The site on this glutaredoxin family protein from Weissella viridescens posed a mixed chemical problem. Its helices and loops placed exposed hydrophobic side chains beside lysines and polar groups, so a binder had to cover the greasy surface without burying a charge or leaving a hydrogen-bonding group stranded.

Target sequence: MEVTVYSKNNCGKCSFVKNNLKQFGVDFKEINVDEDDKERAKLNAKGISSMPYVEYEGGSFTGVDIIGLKAIKELANDL

Starting nanobody (VHH) sequence: QVQLQESGGGLEQPGGSLRLSCATSGVDVSNNVVGWYRQAPGKQRELVATFIRGDMIDYADFVEGRFTISRDNAKNTVYLQMNGLRPEDTAVYYCHAAIFSGGYPDIALYWGQGTQVTVSS

Folding the sequences together gives this model.
């Protein structure tokens, strides 16, 4: 399962999401948009300006979306 | 025994205001994820606003500063002040709570029955 977390510097919400994914035993790729102007521009073109932004096989979400986090956990348990 | 009871929904005009309440029992609103989701007909349930932990709050982008989440710890109640209402805010609004187990392998989600908010077009 491929999970990508887009984050920014000094982001408590991003830390909360990442910590939960780690607790679930879910590997994820992190892209810090404060360190990657091309990735920030790609997200802005999609209308996404709030971090964290999380992508996975079942969908995507911004912020601390507990429905999304639980969906990722359930997909990981299937593997 | 987590119980969540919403109230305060109703019919409003565009630009109007409503205040939603979520009375809780069996969960400490000051230490857990407690907040609001909404679901319009034919759409998926989406986050509106939530307390995460302590004073940290997350708002969906579509809120655009119009809604404010708050809580009263003595009453174990969470509120959503909704100002500048628009027809697209029409939905059933659900209170939710997420409790993380001490072993961290699970998230328990709890939902209220929902309260209807209707903004005339």
């Amino acid at each position: 399962m491929e999970v990508t977390v887009y984050s920014k510097n000094n982001c408590g919400k991003c830390s909360f999401v990442k910590n939960n994914l780690k607790q679930f035993g879910v590997d994820f790729k992190e892209i810090n948009v404060d360190e990657d102007d091309k990735e920030r521009a790609k997200l802005n073109a999609k209308g996404i300006s709030s971090m964290p932004y999380v992508e996975y096989e079942g969908g995507s979400f911004t912020g601390v979306d507990i429905i999304g986090l639980k969906a990722i956990k359930e997909l990981a348990n299937d593997l | 025994q987590v119980q969540l009871q919403e109230s305060g929904g109703g019919l409003e005009q565009p630009g109007g205001s409503l205040r939603l309440s979520c009375a809780t029992s069996g969960v400490d609103v000051s230490n857990n994820v407690v907040g609001w989701y909404r679901q319009a007909p034919g759409k998926q349930r989406e986050l509106v606003a939530t307390f995460i932990r302590g004073d940290m709050i997350d708002y969906a982008d579509f809120v655009e500063g119009r809604f404010t989440i708050s809580r009263d710890n003595a009453k174990n109640t969470v509120y959503l002040q909704m100002n500048g209402l628009r027809p697209e805010d029409t939905a059933v609004y659900y209170c939710h709570a997420a409790i993380f187990s001490g072993g961290y392998p699970d998230i328990a989600l709890y939902w209220g029955q929902g309260t209807q908010v209707t903004v005339s077009s």

All structures and changes in binding described here were predicted by computation, and none was measured. Residues are numbered sequentially along each chain, with no antibody numbering scheme.

In the starting model, the binder's CDR2 loop lay against target G12, K13, F16, G63 and V64. CDR3 reached across target F16, N20, F24, I66, K70 and K73, while framework residues met S50, D65, I66 and I67. Each step altered the baseline, meaning the best design up to that point, and was judged against it.

## Step 1: V33I/D58E

Once V33I/D58E was made, the predicted interaction with the target was undermined. Binder V33 had rested on target I66. Binder D58 had formed a salt bridge with target K13 and a hydrogen bond to the backbone of V64. Each replacement added a carbon, which may have disturbed a close fit, but the variant had no reliable pose to show which mattered.

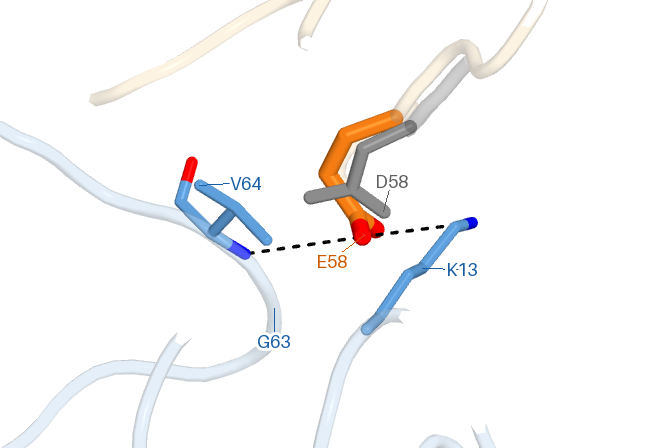
Binder change D58E beside target K13, G63 and V64, with the old side chain gray, the new one orange and target residues blue. Here and below, any dashes link polar atoms that lie close in one sampled model; the text goes by what most predictions agree on, which may be fewer bonds.

## Step 2: P105V/L109R

Carrying P105V/L109R, the modelled complex appeared far less stable than the baseline. The backbone of binder P105 had hydrogen-bonded to target K73, and binder L109 had lain against target I66 and K70. The new arrangement was uncertain. Arginine would bring positive charge beside a hydrophobe and a lysine, though losing proline's rigidity could also have hurt.

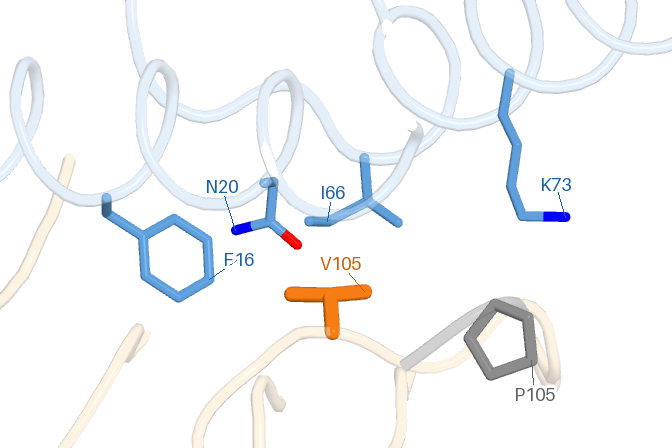
P105V laid onto the earlier design's pose, with target F16, N20, I66 and K73.

## Step 3: D58E/L109T

In the D58E/L109T variant, predicted recognition of the target was poorer than in the baseline. No dependable pose emerged. Glutamate kept the charge suited to target K13 but carried it farther out, while threonine offered less nonpolar surface than leucine to target I66 and K70. Either could have accounted for the loss.

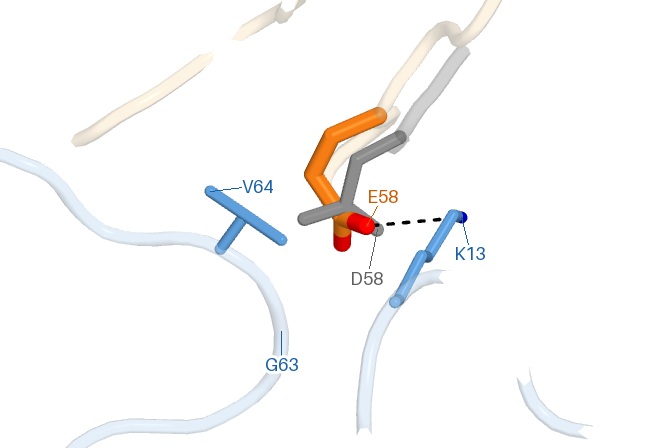
D58E with target K13, G63 and V64.

## Step 4: D106Y/L109K

The predicted effect of D106Y/L109K was that binding got much weaker. Binder D106 had only grazed target K70 and K73, whereas L109 had sat against I66 and K70. The pair removed a negative charge and added a positive one near these lysines. Repulsion was plausible, although the variant could not be placed with confidence.

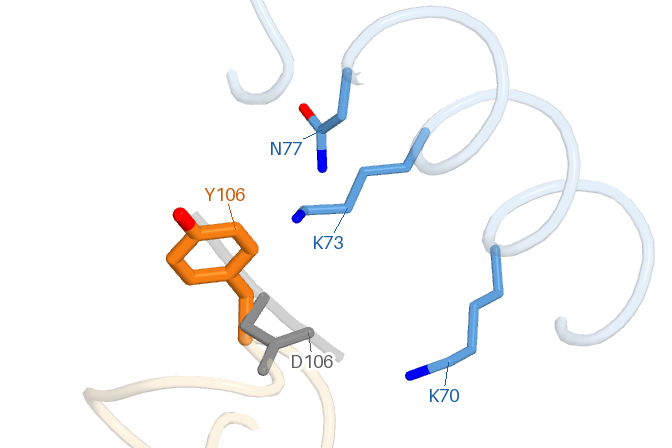
D106Y superimposed on the earlier design's pose, with target K70, K73 and N77.

## Step 5: V33T/D58Y/L109G

The V33T/D58Y/L109G changes severely compromised predicted affinity. Threonine put a hydroxyl where valine had met target I66, tyrosine removed the charge paired with target K13, and glycine deleted the side chain that had covered I66 and K70. With the pose unresolved, these liabilities could not be separated.

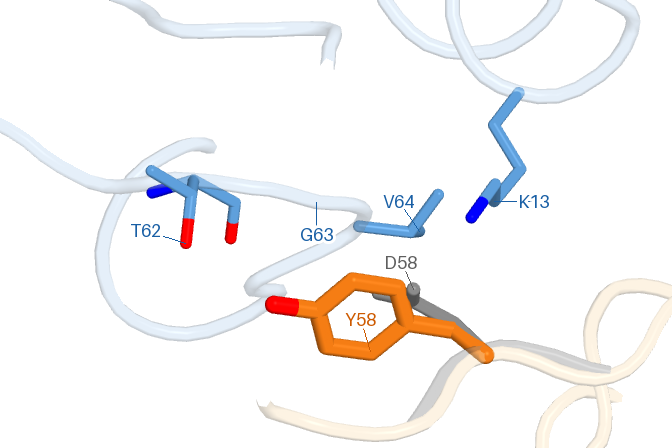
D58Y laid onto the earlier design's pose, with target K13, T62, G63 and V64.

## Step 6: I52D/M56S

With I52D/M56S, the modelled interaction was badly undermined. Binder I52 had nestled among target K13, F16 and V64, and binder M56 had covered G12 and K13. The model gave no trustworthy replacement contacts. Small polar residues probably suited this patch poorly, since even a lysine presents a hydrocarbon stem for packing.

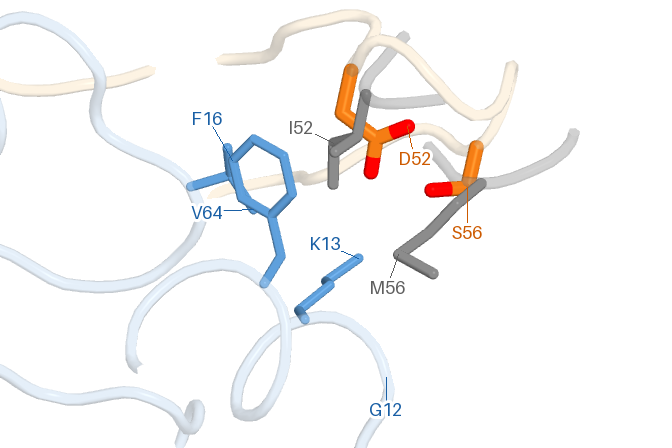
I52D/M56S with target G12, K13, F16 and V64.

## Step 7: I52V/A98K

The modelled complex carrying I52V/A98K appeared much less stable than the baseline. Valine shortened the side chain facing target K13, F16 and V64, while lysine put a long, charged group where binder A98 had touched target I66. A gap, crowding or a buried charge could have been responsible, but the pose was too uncertain to tell.

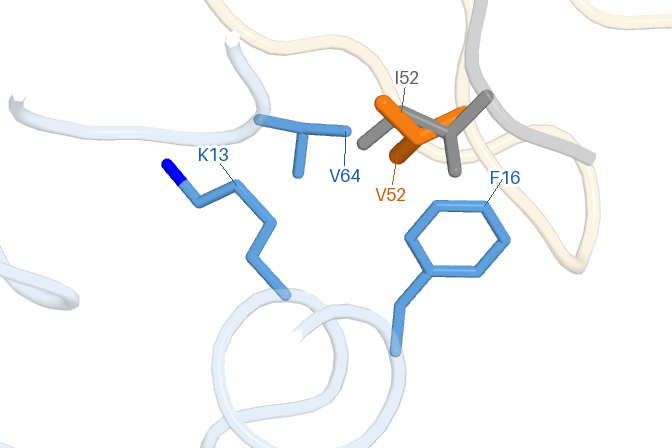
I52V superimposed on the earlier design's pose, with target K13, F16 and V64.

## Step 8: D106Y

In the D106Y variant, predicted recognition was about equal to that of the baseline, and the change was not kept. The aspartate had merely brushed target K70 and K73, and the tyrosine found no lasting contact. This position seemed peripheral, which pointed to L109K as the likelier cause of the loss in step 4.

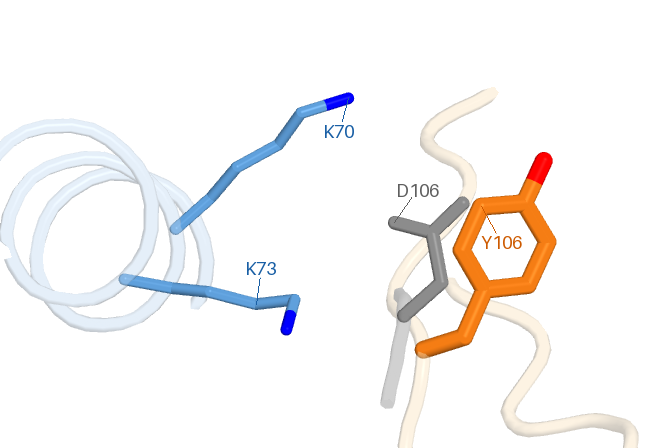
D106Y with target K70 and K73.

## Step 9: I52F

The predicted effect of I52F was that binding got much stronger, and this variant became the baseline. Phenylalanine retained the isoleucine's contacts with target K13, F16 and V64 and also reached G12. A broad, flat ring probably filled this patch better, because glycine leaves room for close approach and F16 offers an aromatic partner.

Other contacts shifted too. Binder D58 gained packing against target V64, and binder I107 against target I66. Binder R53 lost target F16 and binder M56 lost target K13, evidently at an affordable cost.

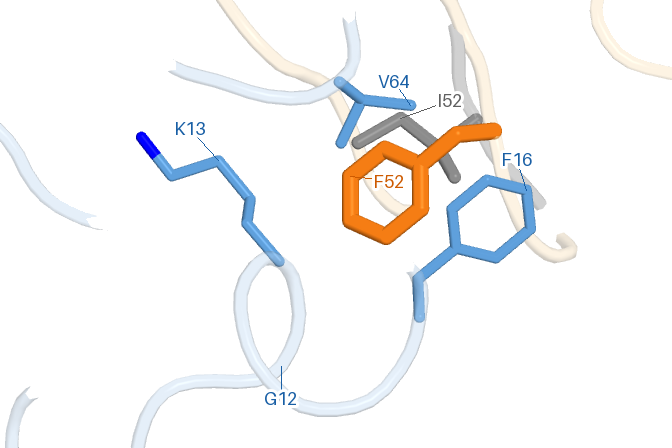
I52F with target G12, K13, F16 and V64.

## Step 10: F52L

The F52L change sharply reduced predicted affinity. Leucine still touched target F16 and V64 but no longer reached G12 or K13. Binder M56 recovered its contact with K13, while binder I107 lost target I66. Since leucine and isoleucine both fell short of phenylalanine, the ring's size and shape seemed to matter beyond hydrophobicity alone.

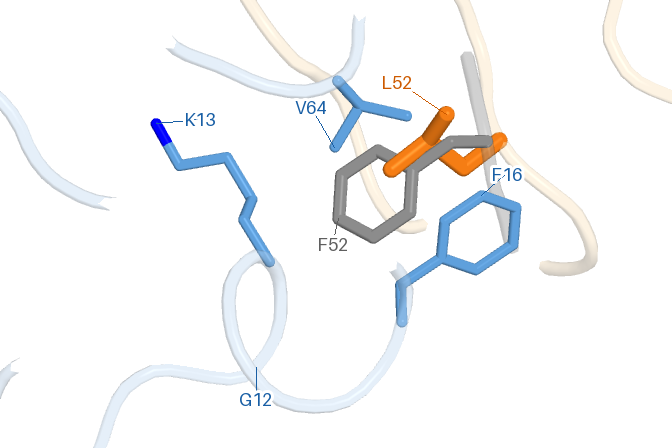
F52L with target G12, K13, F16 and V64.

## Step 11: T50Y/D106Q

Once T50Y/D106Q was made, the predicted interaction was greatly weakened, and no convincing pose remained. Binder T50 had skimmed target V64, and D106 had skimmed K70 and K73. Given the earlier tolerance at 106, crowding by the tyrosine at 50 was the more plausible explanation, though it was not tested alone. A light contact need not mean there is spare room.

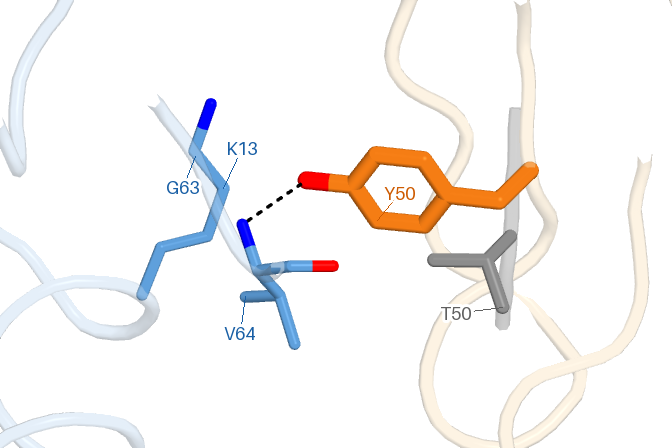
T50Y with target K13, G63 and V64.

## Step 12: D58Q/I107V

Carrying D58Q/I107V, the computed complex appeared far less stable than the baseline. Glutamine could not preserve the salt bridge from binder D58 to target K13. Valine trimmed binder I107, which had lain against target F24, I66 and L69. Both charge pairing and hydrophobic coverage may have suffered, but the new contacts could not be established.

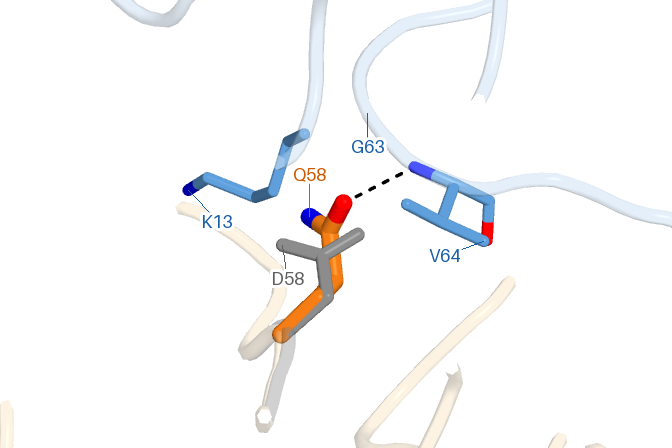
D58Q with target K13, G63 and V64.

## Step 13: I107S/A108Y/L109F

In the I107S/A108Y/L109F variant, predicted recognition was poorer than in the baseline. Serine at 107 gave up the packing on target F24, I66 and L69 and the backbone hydrogen bond to K70, and only grazed K73. Tyrosine at 108 made no persistent contact, where alanine had brushed K70. Phenylalanine at 109 kept leucine's contacts with I66 and K70.

Binder V33, T50 and F100 gained contacts with target F16, V64 and F24, respectively. These apparently did not offset the losses at 107, the likeliest source of the decline.

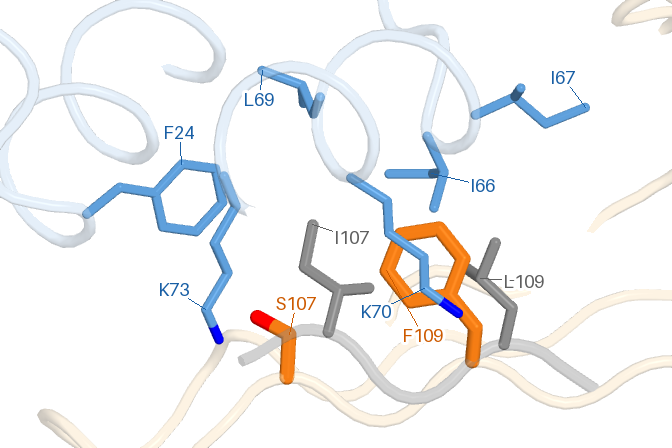
I107S and L109F with target F24, I66, I67, L69, K70 and K73.

## Step 14: F52L/D58S/A98G

F52L/D58S/A98G was expected to make binding much weaker. It removed the ring beside target G12 and F16, the charge paired with K13, and the methyl group touching I66. No credible pose was found. F52L had already caused a large loss alone, so little could be learned about the other changes.

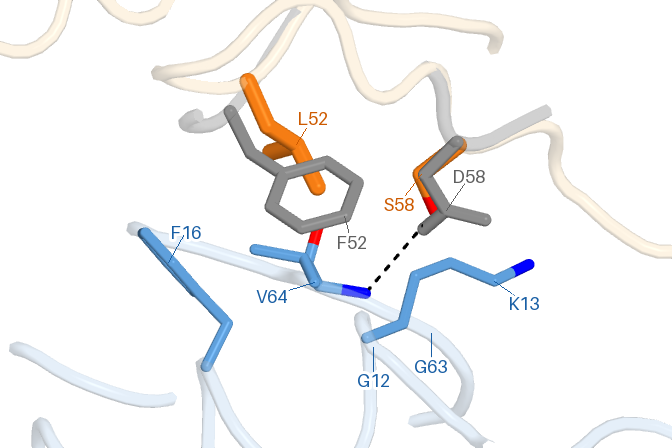
D58S and F52L with target G12, K13, F16, G63 and V64.

## Step 15: F100Y/I107M/L109I

The F100Y/I107M/L109I changes boosted predicted affinity, and all were carried into the new baseline. Tyrosine at 100 kept phenylalanine's packing on target N20, added a hydrogen bond to it and touched F16. Methionine at 107 retained target F24, L69 and the backbone hydrogen bond to K70, while its packing shifted from I66 toward K70. Isoleucine at 109 covered I66 and K70 as leucine had.

Binder V33, Y37 and T50 also gained packing on target F16, I66 and V64, respectively. Adding a polar partner for N20 while preserving hydrophobic coverage was a reasonable explanation, but no single change could be credited.

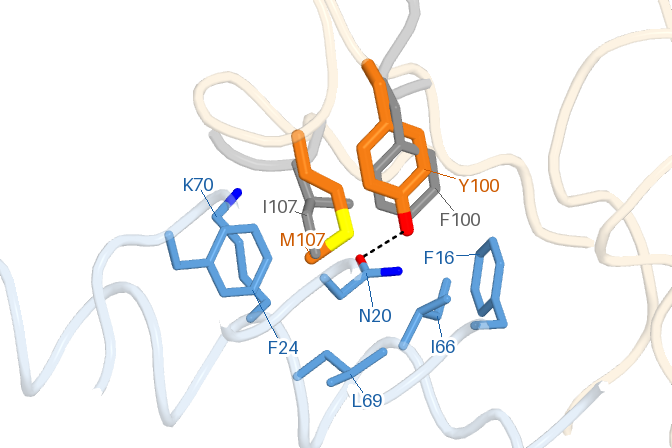
I107M and F100Y with target F16, N20, F24, I66, L69 and K70.

## Step 16: Y104G/P105S

Once Y104G/P105S was made, the predicted interaction was strengthened, and the pair joined the baseline. Binder Y104 had hardly touched target K73, and glycine lay lightly by Q23 and F24. Binder P105 had by then been resting on target Q23, whereas serine made a backbone hydrogen bond to K73, as proline had at the start.

Binder Y37 gained a hydrogen bond to the backbone of target I67, and binder Y100 reached target F24. A more flexible loop may have settled better, although the two changes were not separated.

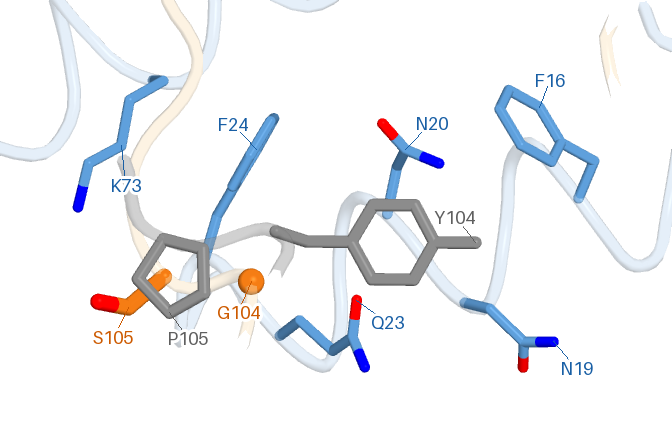
P105S and Y104G with target F16, N19, N20, Q23, F24 and K73.

## Step 17: D58Q

Carrying D58Q, the modelled complex appeared less stable than the baseline. Glutamine kept the packing on target K13 and V64 and the hydrogen bond to the V64 backbone, and it also touched G63. The salt bridge to K13 disappeared, however, as did the contact between binder T50 and V64. This single change suggested that aspartate's charge was valuable, perhaps along with its compactness.

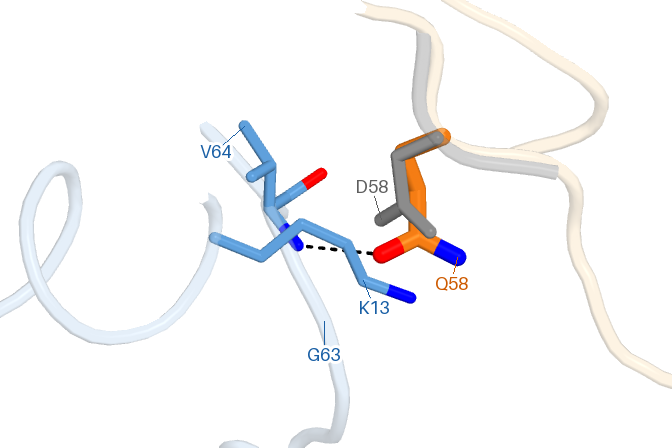
D58Q with target K13, G63 and V64.

## Step 18: D58E/G104H/D106H

In the D58E/G104H/D106H variant, predicted recognition was far poorer than in the baseline. Glutamate preserved the salt bridge to target K13 and touched G63, but lost the hydrogen bond to the V64 backbone. Histidine at 104 leaned on target Q23, while histidine at 106 had no stable partner. Binder V33 gained target I66, and binder T50 lost V64.

Aspartate thus seemed to combine the charge and reach needed to engage both K13 and the backbone. The histidines could also have contributed to the loss, particularly by replacing the flexible glycine.

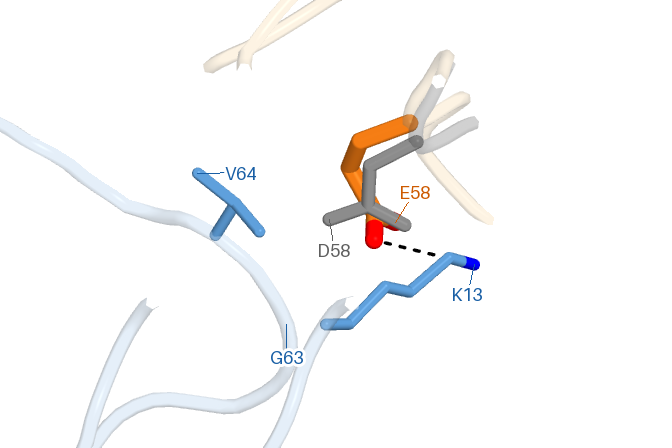
D58E with target K13, G63 and V64.

## Step 19: F52H/G104A

The computed effect of F52H/G104A was that binding got much weaker. Histidine offered a smaller, more polar ring to target G12, K13, F16 and V64, and alanine restricted the loop near Q23 and F24. Without a well-defined pose, neither could be singled out.

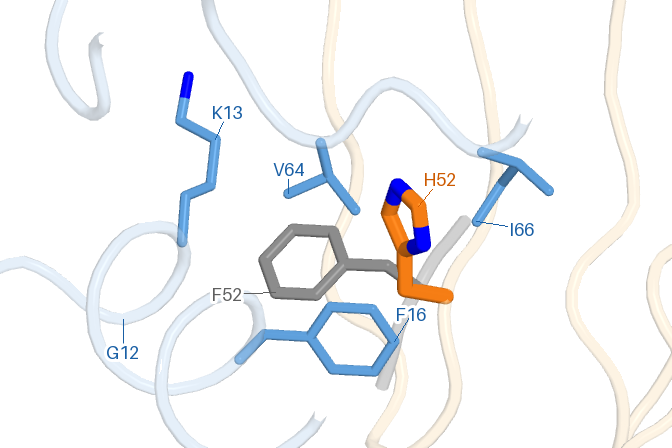
F52H with target G12, K13, F16, V64 and I66.

## The resulting design

The best design came from step 16 and carried I52F/F100Y/Y104G/P105S/I107M/L109I. Its predicted binding was far better than that of the starting nanobody, and its interface was modelled with confidence.

Final sequence: QVQLQESGGGLEQPGGSLRLSCATSGVDVSNNVVGWYRQAPGKQRELVATFFRGDMIDYADFVEGRFTISRDNAKNTVYLQMNGLRPEDTAVYYCHAAIYSGGGSDMAIYWGQGTQVTVSS

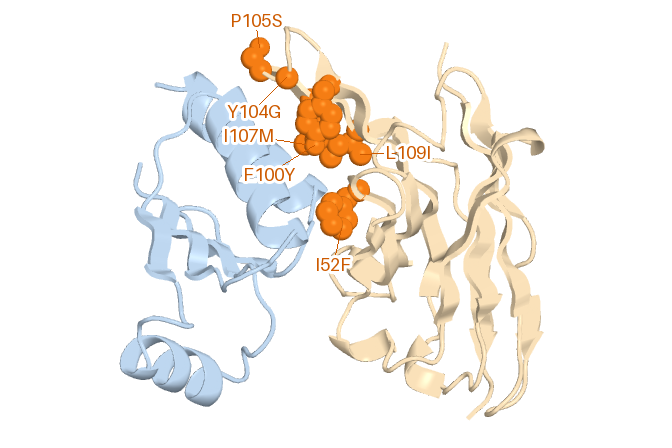
The whole final complex, with the target pale blue, the binder pale orange and side chains that differ from the start as orange spheres.

## What the target wants from a binder

The predictions favored a large, nonpolar ring at binder position 52, covering target G12, K13, F16 and V64. At 58 they favored aspartate, which paired with target K13 while hydrogen-bonding to the V64 backbone. These preferences had the most direct support, from single changes.

In CDR3, they favored substantial hydrophobic side chains at 107 and 109 against target F24, I66, L69 and K70. Tyrosine at 100 beside target N20, and glycine and serine at 104 and 105, were favored as parts of combined changes. Binder Y37 held target D65, I66 and I67, supported by R45 and W111 on I67 and by H96 and A98 on I66, while binder D61 hydrogen-bonded to target S50. Of these, only A98 was varied. Position 106 seemed to contribute little.

The predictions argued against shrinking the side chain at 52 and against neutralizing or lengthening the one at 58. Less directly, they disfavored polar residues at 52, bulk at 50, positive charge at 98 or 109, and small side chains at 107 or 109.